The binder covers one face of a helix near the N-terminus of its target, a DUF2533 family protein from Bacillaceae. This surface runs from a largely hydrophobic patch of valine and isoleucine to a polar stretch bearing arginine, glutamine and lysine.

Target sequence: MSVHLQIADQIKKHRQAQKQFQQMDQKREAAIEKAVSEAKQGKPFTTTAINRITEEMNQLAKLYQLPTRKLVTVEMVKTYALRMQK

Starting minibinder, 94 residues: SVAARFKSPPFQKIIVLIAQLFSLADDDGKLEKFFDETISDIIDMLMNPNAKASDFKGILDDLRKQYNKVSSPKIKKLIAELISTVLKLADSVQ

The two are predicted to dock like this:
Amino acid sequence: MSVHLQIADQIKKHRQAQKQFQQMDQKREAAIEKAVSEAKQGKPFTTTAINRITEEMNQLAKLYQLPTRKLVTVEMVKTYALRMQK
Amino acid sequence: SVAARFKSPPFQKIIVLIAQLFSLADDDGKLEKFFDETISDIIDMLMNPNAKASDFKGILDDLRKQYNKVSSPKIKKLIAELISTVLKLADSVQ
């Protein structure tokens, strides 16, 4: 396989990884919004689904040199929910 | 070695930037062709064991011209990052 073909395949894999990362980030943001909404309503919520997505995103980021995301704590969700109620 | 150039941090960043630019150039065949030619020229340069930093001038001039032609702020930003990274790559072949 020529060097040009090897690099073209490498670029294709990076494009696929970037698209997957963006899709996971959208799902992660939706999960955060749901947890914040539940916190505002005084309902029980967890960050488990948020952080499973975050860990998968960070594994992909390590392989393809994408930006990492922070884990989200229950305290962060509560703080954000309080600020947005103002 | 020549093979090590393709594993170097600036070249790996160029791969990431080119992939992003291909995604943003979606359905713009002329722009896609430009970035395809850009990566091909960089590969040919790195395959030349006698390449010098000054040999990258043509690639850099073409990128600067493309920067001035595109109107998208996102594409302009990525081309600027690509120019900076190609300069680092050029320095690394010395």

All structures and outcomes here come from computational prediction, with no assay behind them.

At the start, binder Phe6, Phe11, Ile15, Ile18, Ile39, Ile43 and Met47 cover target Val3, Ile7 and Ile11. Binder Ser40 and Asp44 hydrogen bond to target His4, while Ala19 and Phe22 meet target His14 and Arg15, respectively. Each step makes substitutions in the template, meaning the best binder so far, and is compared with it.

### Step 1: positions 16 and 20

If p.Val16Phe and p.Gln20Tyr are applied, binding is predicted to go down. In helix 2, Val16 only grazes target His14, Gln18, Tyr64 and Gln65, and Gln20 grazes target Gln18. The variant cannot be placed reliably, so crowding by the aromatic rings is only a guess. The template stays.

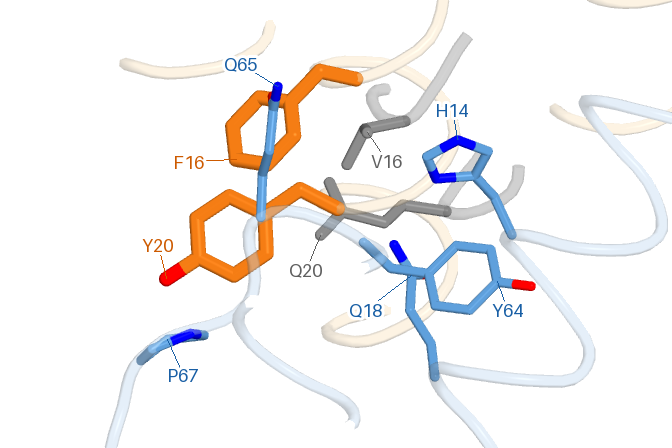
p.Val16Phe and p.Gln20Tyr near target His14, Gln18, Tyr64 and Gln65, with old side chains gray, new ones orange and target residues blue. These views use one predicted model apiece and draw its polar contacts as dashes; the discussion ignores those that don't recur across predictions.

### Step 2: positions 12 and 47

Modeling suggests that p.Gln12Asn with p.Met47Gly greatly loosens binding, and both are dropped. Gln12 brushes target Gln10, while Met47 in helix 3 rests on target Val3. No dependable binding mode emerges afterward. Glycine plausibly removes that packing and destabilizes the helix, though its effect is not isolated.

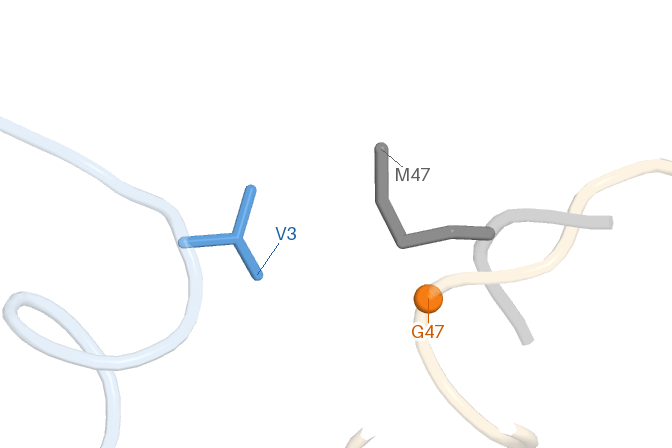
p.Met47Gly beside target Val3, laid onto the template's pose.

### Step 3: position 19

The predicted outcome of p.Ala19Gln is a large loss of binding. The methyl group of Ala19, in helix 2, sits against target His14. With glutamine the docking becomes uncertain, probably because the helices approach too closely for a long side chain. Alanine stays.

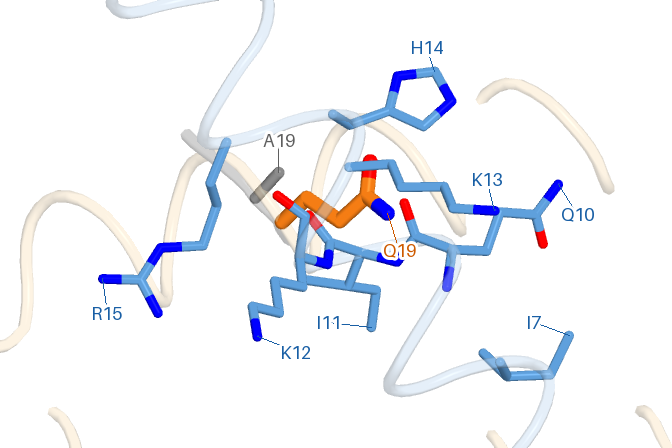
p.Ala19Gln overlaid on the template's pose, near target Ile11, His14 and Arg15.

### Step 4: positions 15 and 44

Bearing p.Ile15Ser and p.Asp44Ser, the binder is expected to bind far less strongly. Ile15 nestles among target Gln10, Ile11 and His14, and Asp44 hydrogen bonds to target His4. Serine may be too short for either job, but the new complex is too uncertain to tell. Neither is kept.

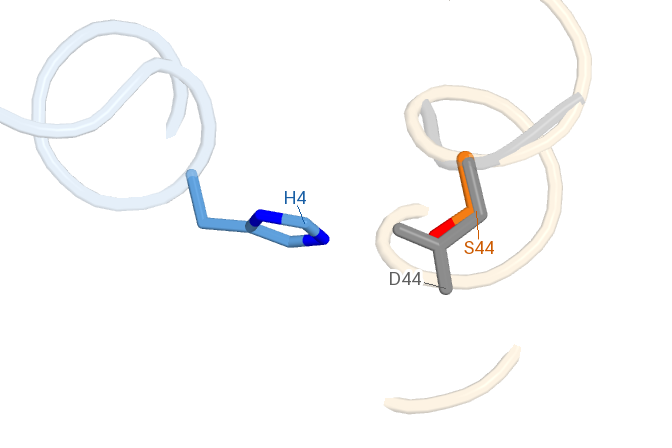
p.Asp44Ser beside target His4, laid onto the template's pose.

### Step 5: positions 12 and 16

With p.Gln12Ser and p.Val16Ala in place, predicted binding falls sharply, so the template stands. Both original residues only skim the target, Gln12 at target Gln10 and Val16 around target His14 and Gln18. The variant has no trustworthy placement, and such light contacts do not explain the loss.

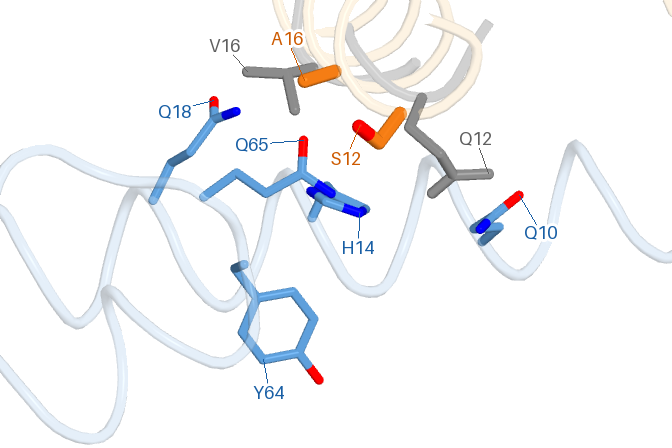
p.Gln12Ser and p.Val16Ala overlaid on the template's pose, near target Gln10, His14 and Gln18.

### Step 6: positions 12 and 40

If p.Gln12Leu and p.Ser40Leu are applied, computed binding goes down steeply. Gln12 hardly engages the target, but the Ser40 hydroxyl hydrogen bonds to target His4, which a leucine side chain cannot do. That loss or the added bulk may contribute, although the new geometry is unresolved. Both are discarded.

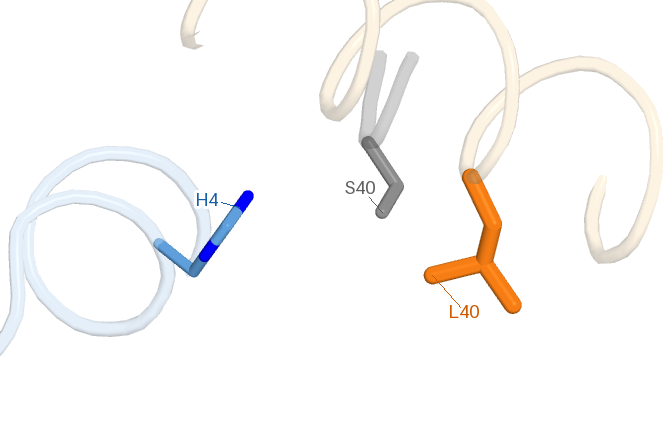
p.Ser40Leu next to target His4.

### Step 7: position 19

The model suggests that p.Ala19Asp loosens binding greatly. Alanine's contact with target His14 gives way to an ill-defined complex. An acid might seem suited to nearby target Arg15, but burying a charge in a tight space likely costs too much. Alanine remains.

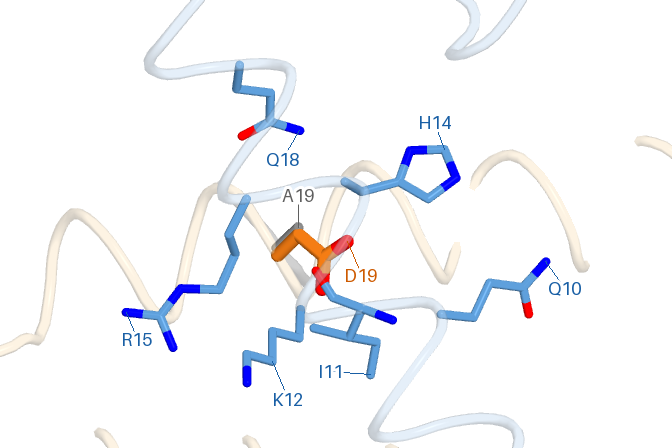
p.Ala19Asp laid onto the template's pose, near target His14, Arg15 and Gln18.

### Step 8: position 19

The computed outcome of p.Ala19Ile is a large loss of binding, and the template is unchanged. Isoleucine offers target His14 a nonpolar surface, as alanine does, yet no convincing complex forms. Since polar, charged and hydrophobic replacements all fare badly, size is the likeliest common problem.

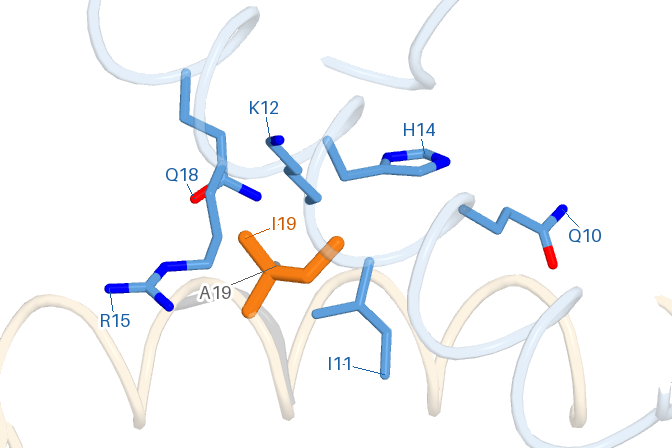
p.Ala19Ile laid onto the template's pose, near target Ile11, His14 and Arg15.

### Step 9: position 13

Bearing p.Lys13Arg, the binder is predicted to bind more strongly and becomes the template. Lysine and arginine at this helix 2 position both just reach Gln65, in a target loop. The positive charge is conserved, and the contacts leave the gain unexplained.

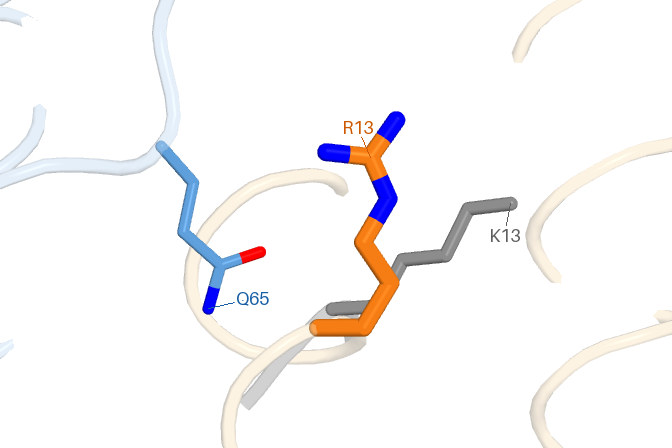
p.Lys13Arg near target Gln65.

### Step 10: position 22

With p.Phe22Leu in place, modeled binding rises. Phe22 in helix 2 lies against target Ile11 and Arg15, whereas leucine keeps only Arg15. Binder Ser23 gains a hydrogen bond to that arginine, while binder Ile18 and Ala19 lose packing against target Ile11 and Arg15, respectively. Removing the rigid ring may let the arginine settle toward polar partners. Leu22 is carried forward.

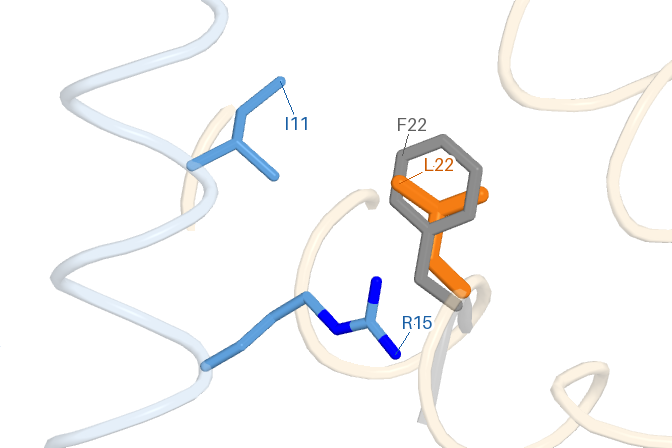
p.Phe22Leu with target Ile11 and Arg15.

### Step 11: positions 13 and 43

If p.Arg13Tyr and p.Ile43His are applied, binding is expected to go down sharply. Arg13 is peripheral, by target Gln65, while Ile43 in helix 3 covers target Val3, His4 and Ile7. Polar histidine may suit that patch poorly, but the variant docks unreliably and also gives up the favorable arginine. Neither substitution is retained.

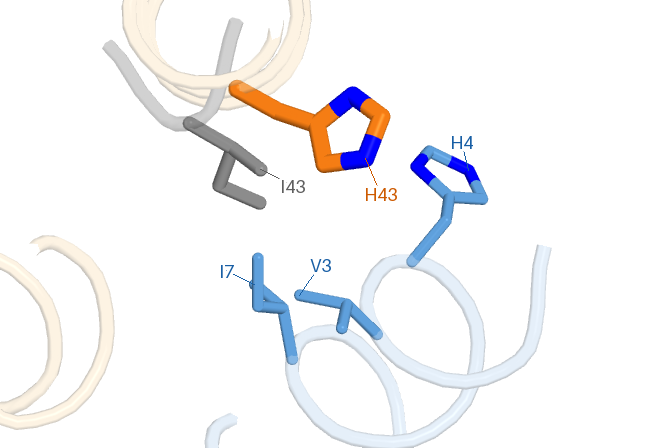
p.Ile43His with target Val3, His4 and Ile7.

### Step 12: positions 23 and 26

The modeled complex suggests that p.Ser23Asn with p.Asp26Glu tightens binding. Ser23 in helix 2 hydrogen bonds only to target Arg15. Asn23 bonds to that residue's side chain and backbone and to target Gln18, and lies against target Arg15 and Lys19. In the following loop, Glu26 keeps aspartate's salt bridge to Arg15 and also reaches Lys19.

Nearby, binder Ala19 regains contact with target Arg15, and binder Gln20 gains packing and a backbone hydrogen bond with target Gln18, although binder Ser40 loses its bond to target His4. The longer side chains seem to span this basic patch better. They share the credit, and both enter the template.

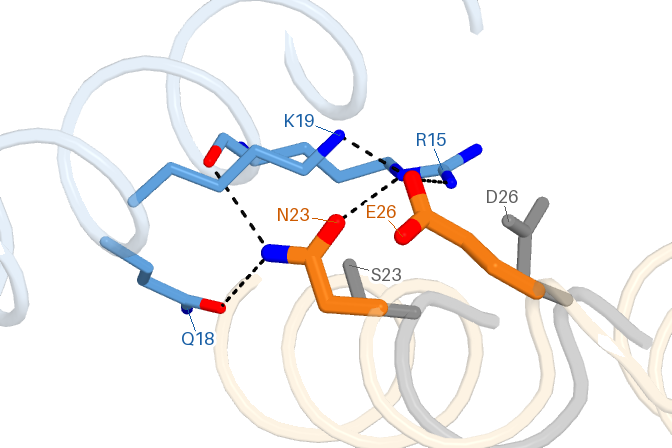
p.Ser23Asn and p.Asp26Glu with target Arg15, Gln18 and Lys19.

### Step 13: position 44

The predicted outcome of p.Asp44Asn is no real change in binding. Acid and amide both hydrogen bond from helix 3 to target His4, suggesting that the negative charge is dispensable. The template keeps Asp44.

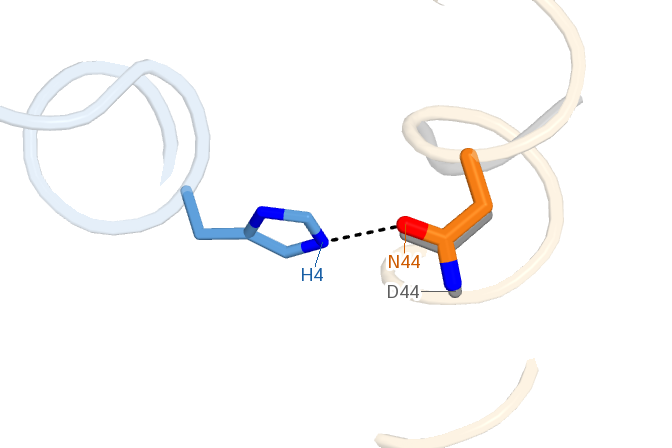
p.Asp44Asn beside target His4.

### Step 14: position 22

Bearing p.Leu22Gln, the binder has about the same predicted strength. Glutamine preserves the packing against target Arg15 and adds a backbone hydrogen bond with it, and binder Ile18 again meets target Ile11. The cost of desolvating the amide may offset these additions. Leu22 stays.

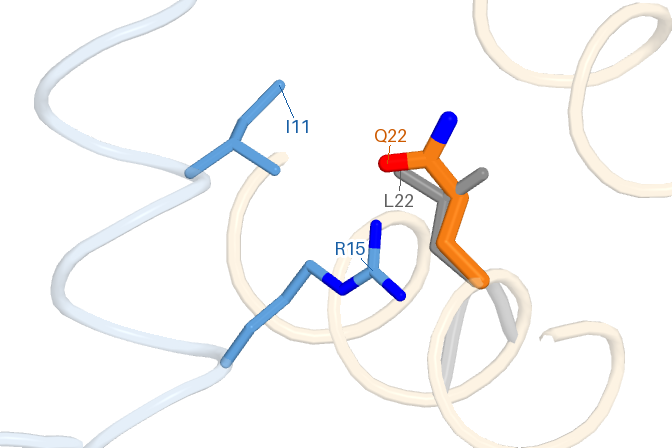
p.Leu22Gln with target Ile11 and Arg15.

### Step 15: positions 15 and 23

With p.Ile15Ser and p.Asn23Ser in place, computed binding falls steeply. Position 15 trades its packing against target Gln10, Ile11 and His14 for a hydrogen bond to Gln10. Position 23 keeps only a bond to target Arg15.

Binder Gln12 and Val16 pick up contacts with target Gln10 and His14, but binder Val16 and Gln20 lose backbone hydrogen bonds with target Gln18, and Ala19 leaves target Arg15. The new contacts apparently cannot replace the combined hydrophobic cover and polar network. Both substitutions are dropped.

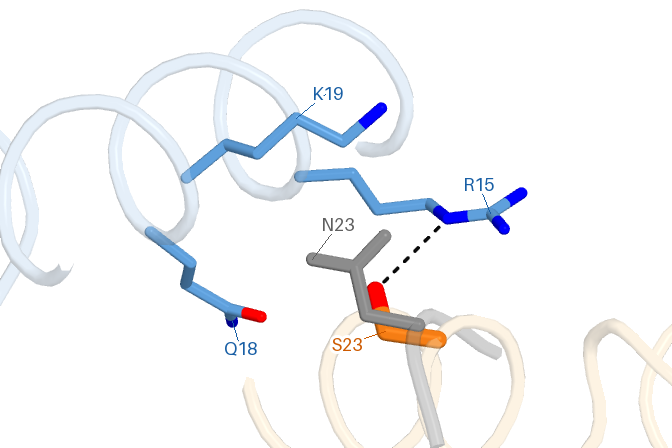
p.Asn23Ser with target Arg15, Gln18 and Lys19.

### Step 16: position 19

If p.Ala19Asp is applied to the current template, predicted binding goes down sharply. Ala19 now touches both target His14 and Arg15, and aspartate again leaves the complex poorly defined. The neighboring substitutions seem to have made no extra room, so alanine stays.

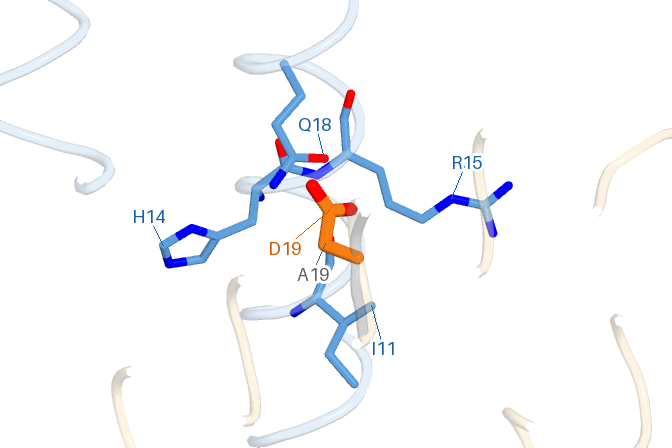
p.Ala19Asp overlaid on the template's pose, near target Ile11, His14, Arg15 and Gln18.

### Step 17: positions 26 and 43

The modeled complex suggests that p.Glu26Tyr with p.Ile43Lys loosens binding. Tyr26 gives up the salt bridges to target Arg15 and Lys19 and finds no lasting partner. Lys43 still meets target Ile7, presumably through its aliphatic stem, but shifts from target His4 to Val3. Binder Asp44 loses its bond to His4, while binder Gln12 gains one to target Gln10. Either substitution could be responsible, and neither is kept.

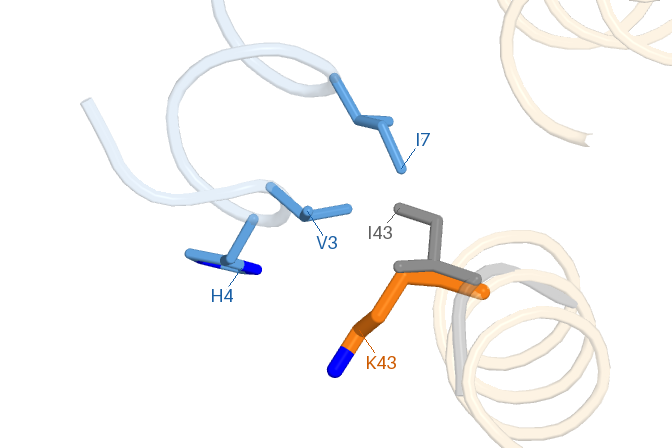
p.Ile43Lys with target Val3, His4 and Ile7.

### Step 18: position 22

The expected outcome of p.Leu22Met is essentially unchanged binding, so Leu22 remains. Methionine lies against target Arg15 as leucine does and adds a backbone hydrogen bond with it. This position appears to accept several nonaromatic side chains of moderate size.

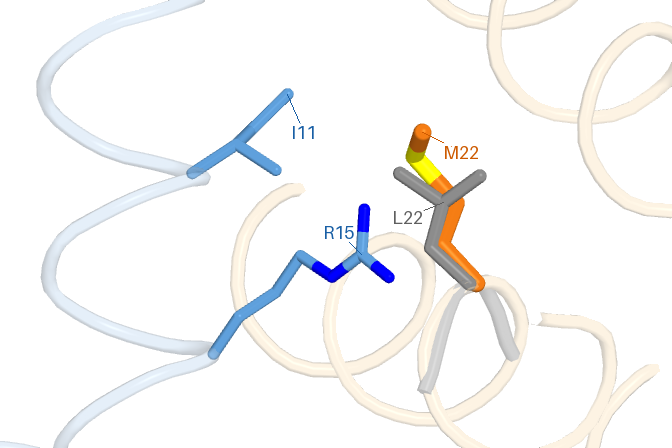
p.Leu22Met with target Ile11 and Arg15.

### What the predictions favor

The best design overall comes from step 12 and carries p.Lys13Arg, p.Phe22Leu, p.Ser23Asn and p.Asp26Glu. It is predicted to bind far better than the start, with a confidently modeled interface.

Final sequence: SVAARFKSPPFQRIIVLIAQLLNLAEDDGKLEKFFDETISDIIDMLMNPNAKASDFKGILDDLRKQYNKVSSPKIKKLIAELISTVLKLADSVQ

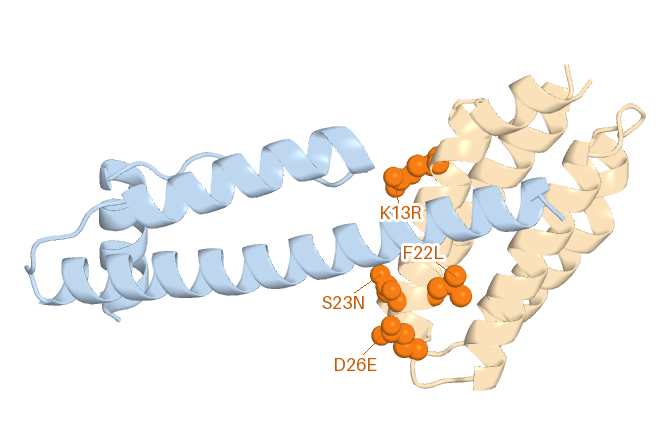
The whole final complex, with the target pale blue, the binder pale orange and side chains that differ from the start as orange spheres.

Over target Val3, Ile7 and Ile11, the predictions favor hydrophobic cover from binder Ile15, Ile43 and Met47, although these are only ever changed alongside another position. Binder Phe6, Phe11 and Ile39 complete that surface but are untested. Target His4 accepts either aspartate or asparagine at binder position 44.

Against target His14, the clearest preference is for small Ala19. Around target Arg15, Gln18 and Lys19, the favored binder pairs an amide at 23 with a long acid at 26, beside leucine, glutamine or methionine at 22. At the rim, arginine is preferred to lysine at 13.

The predictions argue against enlarging Ala19, keeping phenylalanine at 22, or stripping away the hydrophobic cover and salt bridges. Lightly touching positions such as 12 and 16 also deserve caution, since changing them together can cost a great deal of predicted binding.